Client: This site on a Bacillota pyruvate kinase sets greasy helical side chains beside strands rich in charged ones. How does an 83-residue minibinder cover the first without stranding the second away from water?

The target sequence is: MKGIIDRFEGDLAIVELENDKMININIKKLPSEAKEGSVIIIEDEIITIDKEETKKREEHIKKLLDDIFE

The starting binder is: DETAEKRARRFLRKLARVVPELMADGRRDLARIVARAVMEVFEERFGSVERAPEELAKLSPEGIKEVAWDIMRRVDEAAAASE

A model of the two together, with the target as the first chain:
């Protein structure tokens, strides 16, 4: 199951899942490199970062924002 | 001025893509932050969001960049505060 970290509130990460539902995940359960915009994979209560998809989405946002300044 | 009007329309078109594309990427909180920053800047600088096309068309290229920087500064500040 995949989701994306939308934001952090205290000790919780607010994550939007593929089914558009929002869940709260304790930050202690996340990889240390997890940040807003990280794409995560949840399997058997183990959470890992999908680095390829995370990078793809980060590049999209950078291009989108850079485009306004041109 | 026709050139200035084209600059204003291009800026607004690019800006209008940001919120929907952030929503599509699952960045709902960032999308709301951007929308608020745009609204605040347009209200403060132009008096209302509805006047933005007309007022942007009066700006130099440097003036439009200043508007863009003001928006992004507010986004950065709001994103840091929501952490």
């Amino acid at each position: 199951m995949k989701g994306i970290i939308d934001r952090f509130e205290g000790d919780l990460a607010i994550v939007e899942l593929e089914n558009d539902k929002m869940i709260n995940i304790n930050i202690k359960k996340l990889p240390s490199e997890a940040k807003e915009g990280s794409v995560i994979i949840i399997e058997d209560e183990i959470i890992t970062i999908d680095k390829e998809e995370t990078k793809k989405r980060e590049e999209h946002i950078k291009k989108l924002l850079d485009d306004i300044f041109e | 001025d026709e050139t200035a009007e084209k600059r204003a329309r291009r800026f607004l078109r690019k800006l209008a893509r940001v919120v929907p594309e952030l929503m599509a990427d699952g960045r709902r909180d960032l999308a709301r932050i951007v929308a608020r920053a745009v609204m605040e800047v347009f209200e403060e600088r132009f008096g209302s969001v509805e006047r933005a096309p007309e007022e942007l068309a009066k700006l130099s290229p440097e003036g439009i960049k200043e508007v863009a920087w003001d928006i992004m500064r507010r986004v950065d500040e709001a994103a840091a505060a929501s952490e």

Consultant: Comparing variants gives some guidance. All structures and binding outcomes here are computed, not measured. Each step mutates the best binder so far, called the reference.

Client: Is V18I/L30H deleterious to binding?

Consultant: Yes, it is predicted to be deleterious. Binder V18 rests against target L64 and I68, while binder L30 has no steady partner. The variant cannot be placed reliably on the target, and neither mutation can be blamed alone.

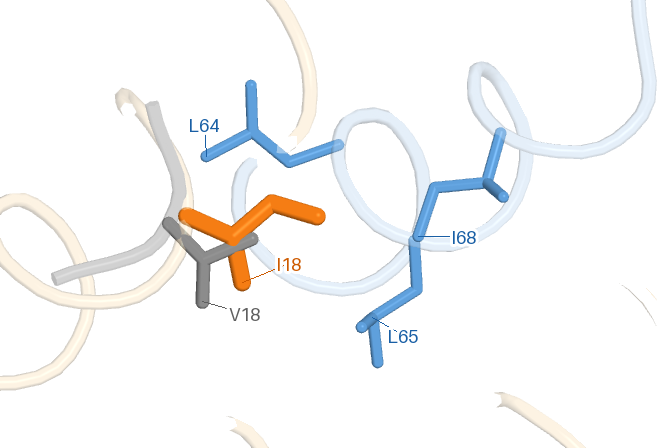
V18I beside target L64, L65 and I68, with the old side chain gray, the new one orange and target residues blue. Here and below, any dashes link polar atoms that lie close in one sampled model; the text counts only contacts that most of the models share.

Client: Does K14H gain or lose affinity compared with the reference?

Consultant: It loses a great deal of predicted affinity. Binder K14 lies along target D67 and hydrogen-bonds to the backbone of D67 and E70. With histidine, no dependable binding pose emerges. The shorter, mostly neutral ring probably cannot replace lysine's reach and charge at the end of the target helix.

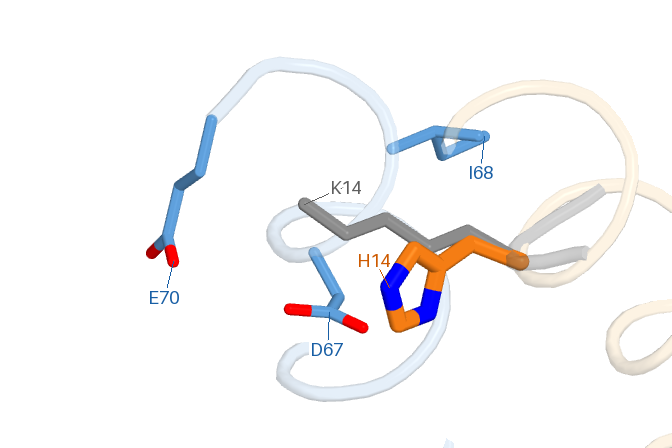
K14H laid onto the reference pose, near target D67, I68 and E70.

Client: Does V18P strengthen binding?

Consultant: No, modelled binding gets far weaker. Valine offers a nonpolar surface to target L64 and I68, whereas the proline variant has no convincing fit. Proline lacks a backbone amide hydrogen, so it plausibly disrupts the binder's first helix.

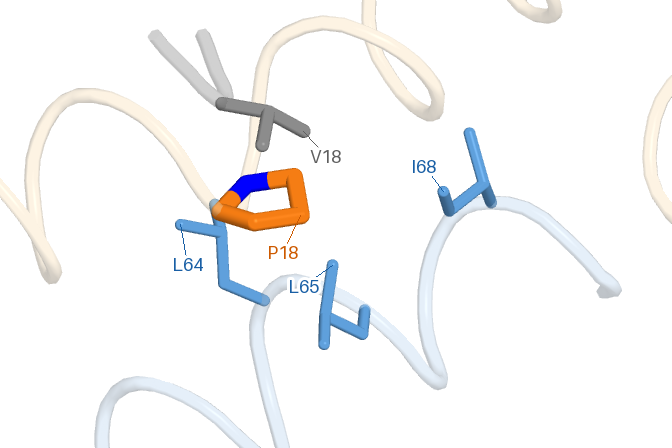
V18P laid onto the reference pose, near target L64, L65 and I68.

Client: Is D25L/D29H an upgrade?

Consultant: Yes, a large predicted upgrade, and it becomes the reference. Binder position 25 keeps its backbone hydrogen bond to target R57, but trades aspartate's bond to H60 for leucine's packing against R57, H60 and I61. In helix 2, binder H29 retains the backbone bond to target D6 and the contact with R7, while adding packing against D6 and a hydrogen bond to E36. Binder L22 also reaches target L64, though binder E21 stops packing against target H60.

Covering nonpolar surface and removing a negative charge near target acids could both help, but this step cannot separate them.

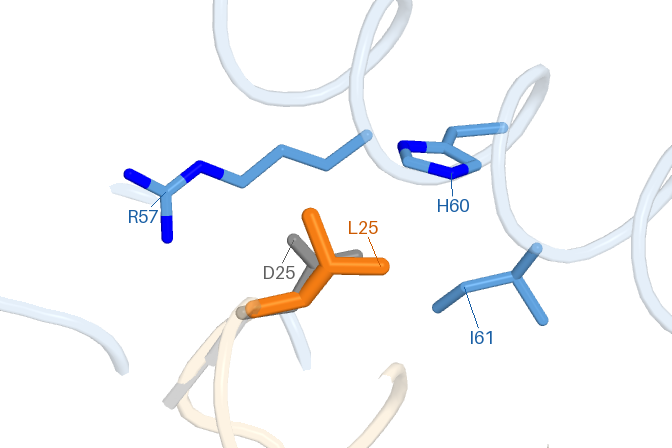
D25L with target R57, H60 and I61.

Client: Would swapping the reference for L25I improve our hit?

Consultant: No, it is a predicted setback. Isoleucine keeps the backbone bond to target R57 and the contact with I61, but no longer nestles against R57 or H60. Binder L22 also loses target L64. Branching close to the backbone seems to suit this spot less well.

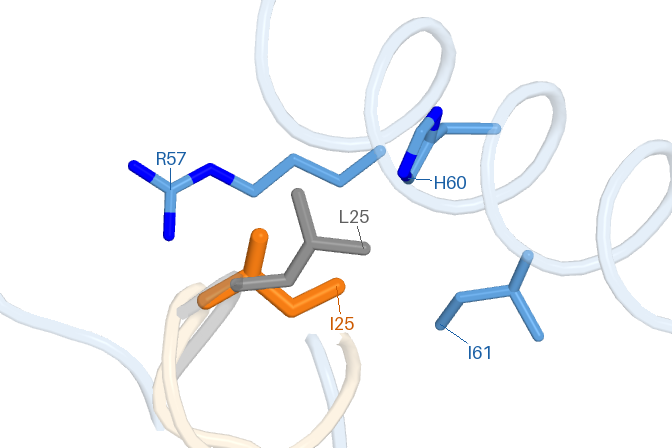
L25I with target R57, H60 and I61.

Client: Would the binder bind better or worse after R27V?

Consultant: Far worse, by prediction. Binder R27, in the loop between the first two helices, lies against target I4 and G37. The valine variant has no trustworthy pose, perhaps because it cannot reach those strand residues.

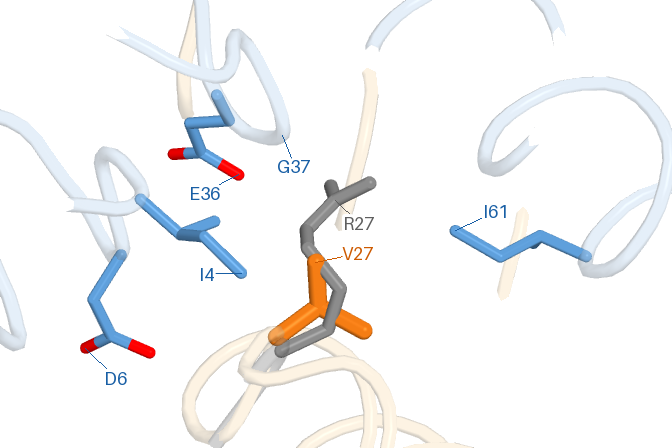
R27V among target I4, D6, E36, G37 and I61.

Client: Is F11Y deleterious?

Consultant: Yes, it is expected to be. In helix 1, tyrosine meets target I68 more fully than phenylalanine, which only grazes it. However, binder K14 loses its packing against target D67 and I68, as does binder L25 against target R57. Those losses may outweigh the local gain.

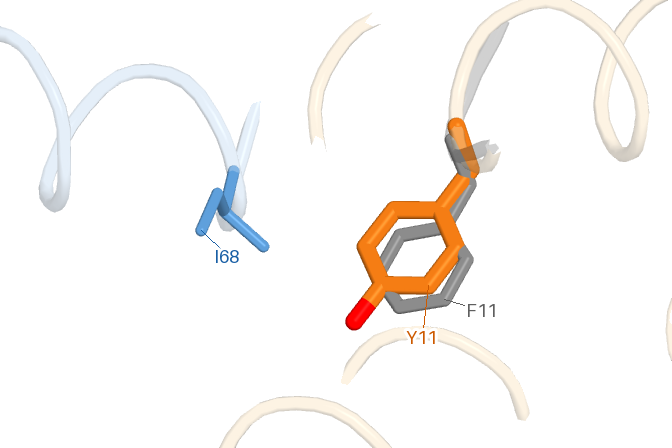
F11Y next to target I68.

Client: Explain whether E83Q gains or loses affinity.

Consultant: It gains predicted affinity and is carried forward. The binder's terminal glutamate has no steady contact, and glutamine merely brushes target F8, so contacts hardly explain the result. Removing a negative charge near an acidic target may contribute.

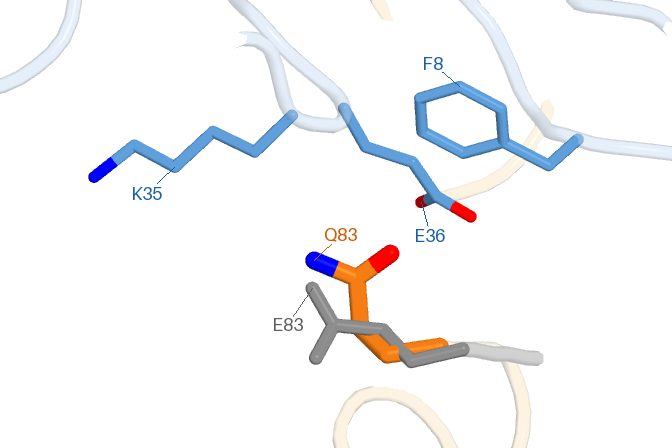
E83Q with target F8, K35 and E36.

Client: Does V34F strengthen binding?

Consultant: Yes, it strengthens modelled binding and joins the reference. Valine at this position in helix 2 makes no lasting contact, whereas phenylalanine reaches target L65. The larger side chain probably covers more of the target helix's greasy face.

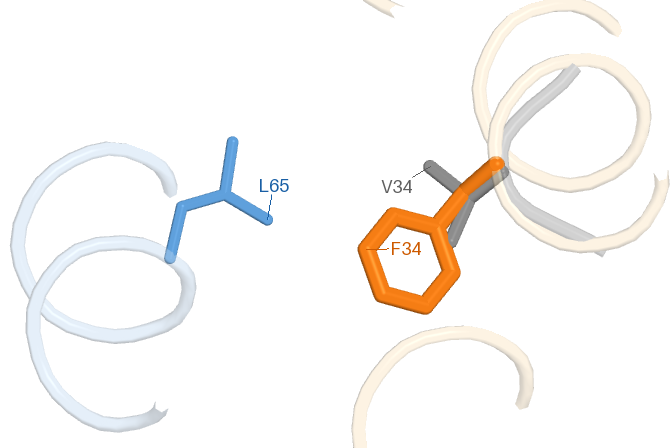
V34F next to target L65.

Client: Is L15I an upgrade?

Consultant: No, more of a sidegrade in the predictions, so L15 stays. Both isomers sit against target I68 from helix 1, suggesting that this contact tolerates either shape.

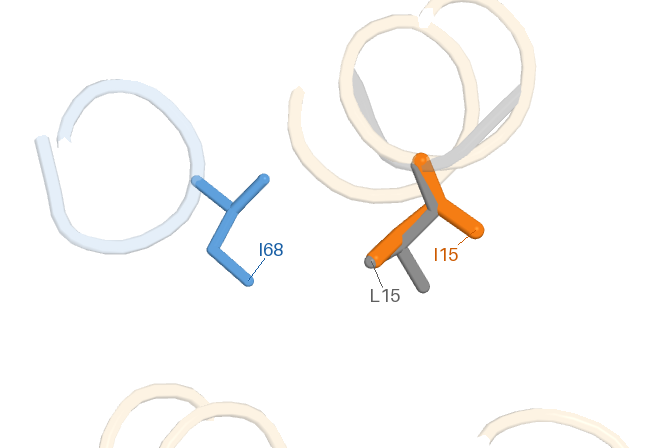
L15I next to target I68.

Client: Would switching to K14R/A68L improve our hit?

Consultant: No, the computed result is a setback. Arginine keeps the bond to the backbone of target D67 and the contact with I68, but loses the E70 bond and the packing against D67. In helix 4, binder L68 touches target I68 and F69, just as alanine does. Elsewhere, binder L15, L22 and F34 lose target I68, L64 and L65, respectively. Extra bulk may shift the helices, though either mutation could be responsible.

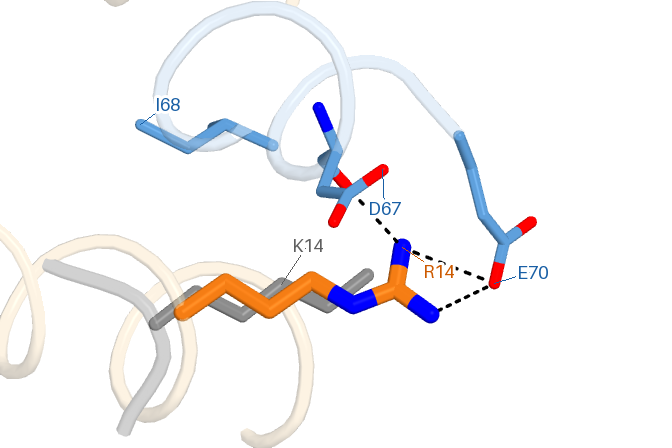
K14R with target D67, I68 and E70.

Client: Would binding be better or worse after L30F?

Consultant: Neither; it is predicted to be similar, and L30 stays. Leucine skims target I61, while phenylalanine settles against target L65. Binder S82 meanwhile loses a hydrogen bond to target E36, so gain and loss may cancel.

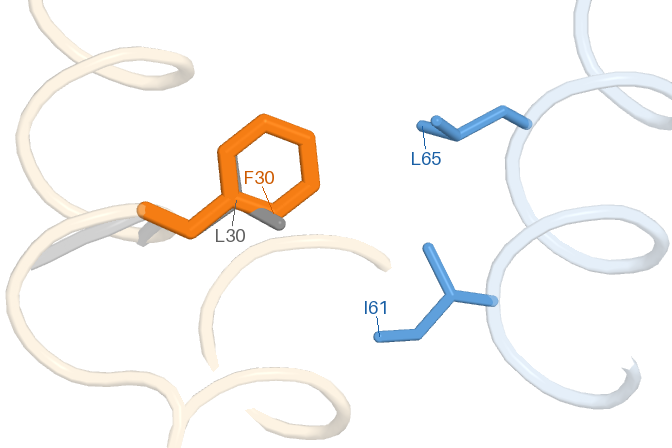
L30F with target I61 and L65.

Client: Is R10Y/E21L deleterious?

Consultant: Yes, according to the prediction. Both mutations are in helix 1. Position 10 only grazes target E70 with either residue. At 21, leucine preserves the contact with target L64 but cannot make glutamate's hydrogen bond to target H60. That is a plausible cost, although neither mutation is tested alone.

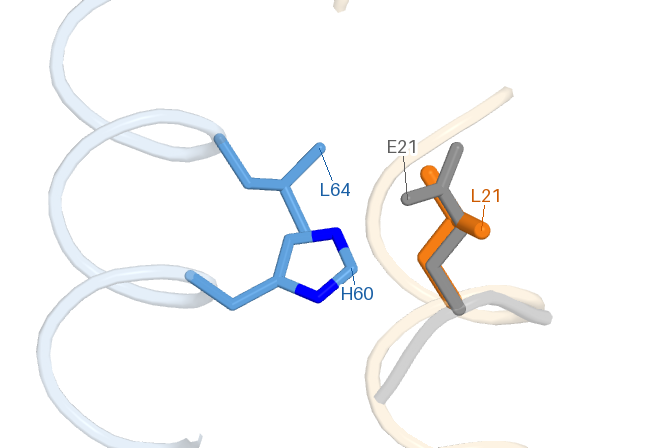
E21L with target H60 and L64.

Client: Does R27V gain or lose affinity in the current reference?

Consultant: It again loses heavily in predicted affinity. Here arginine touches target I4, G37 and I61, while valine keeps only I61. Binder V18 also loses target L65. Arginine appears to span the target's strands and helix in a way valine cannot.

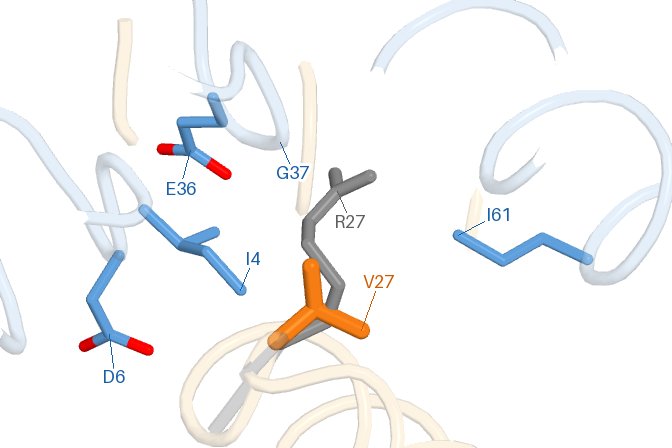
R27V with target I4, D6, E36, G37 and I61.

Client: Does A68Q strengthen binding?

Consultant: No, predicted binding gets much weaker. Binder A68 tucks against target I68 and F69. Glutamine retains only F69, and binder E21 loses its bond to target H60. A longer, polar side chain probably fits poorly against this nonpolar pair.

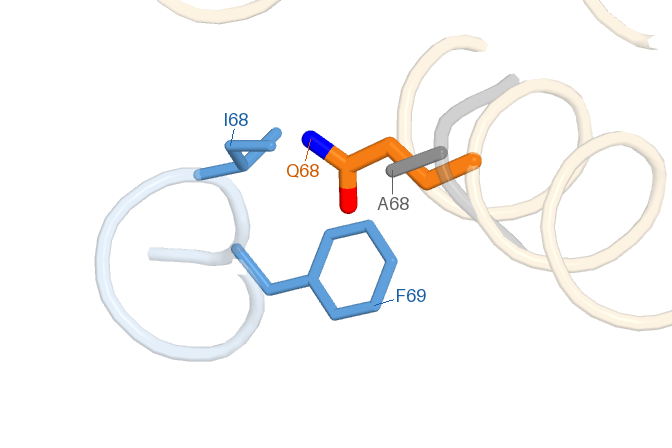
A68Q with target I68 and F69.

Client: Is R32E an upgrade?

Consultant: No, it is a predicted sidegrade, and R32 stays. In helix 2, arginine puts a positive charge near target R7, and glutamate turns that into a salt bridge. The contacts do not explain the lack of benefit, though salt bridges exposed to water often contribute little.

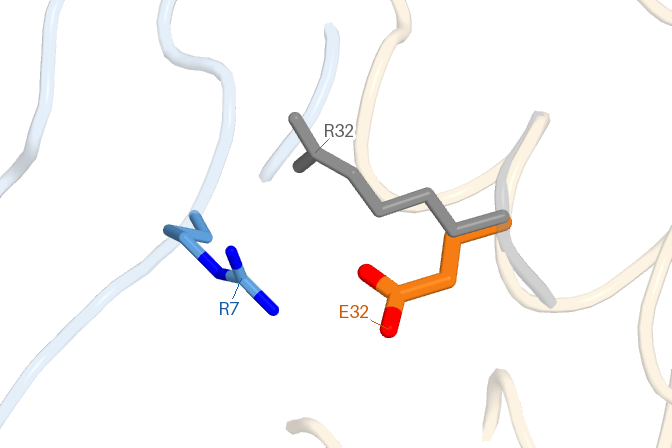
R32E next to target R7.

Client: Would replacing the reference with R27Q improve our hit?

Consultant: No, it is a large predicted setback. Like valine, glutamine keeps target I61 but loses I4 and G37, and binder V18 loses target L65. Being polar and longer than valine is apparently insufficient. Arginine's reach, its charge or both may matter.

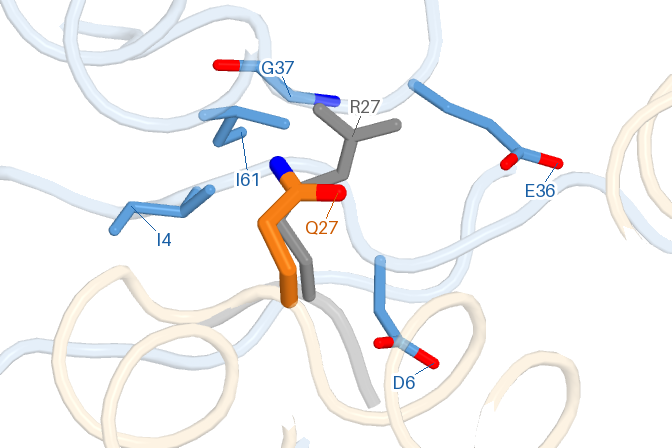
R27Q among target I4, D6, E36, G37 and I61.

Client: Which design ranks highest overall?

Consultant: The D25L/D29H/V34F/E83Q variant, which has a confidently modelled interface and is predicted to bind far better than the start.

Its sequence is: DETAEKRARRFLRKLARVVPELMALGRRHLARIFARAVMEVFEERFGSVERAPEELAKLSPEGIKEVAWDIMRRVDEAAAASQ

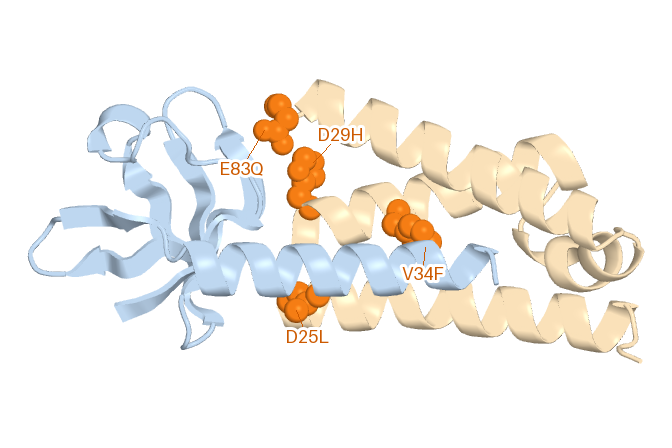
The final complex, with the target pale blue, the binder pale orange and the D25L/D29H/V34F/E83Q side chains as orange spheres.

Client: What does this target want from a binder?

Consultant: The predictions favor fitted nonpolar cover over target I61, L64, L65, I68 and F69. Binder F11, L15, V18, L22, L25, F34, A68, W69 and M72 supply it. Shape counts, with leucine preferred to isoleucine at 25, phenylalanine to valine at 34, and small alanine to glutamine at 68.

Around that patch, they favor binder K14 bonding to the backbone of target D67 and E70, and binder R27 reaching target I4 and G37. The best model also pairs binder E21 with target H60, binder R28 with target E16, and binder H29 and S82 with target E36, while backbone bonds tie binder R28 and H29 to target D6. Neutral glutamine is preferred to glutamate at binder position 83.

The predictions argue most strongly against histidine at 14, proline at 18, valine or glutamine at 27, and glutamine at 68. They also caution against gaining one contact at the expense of others, as tyrosine does at 11.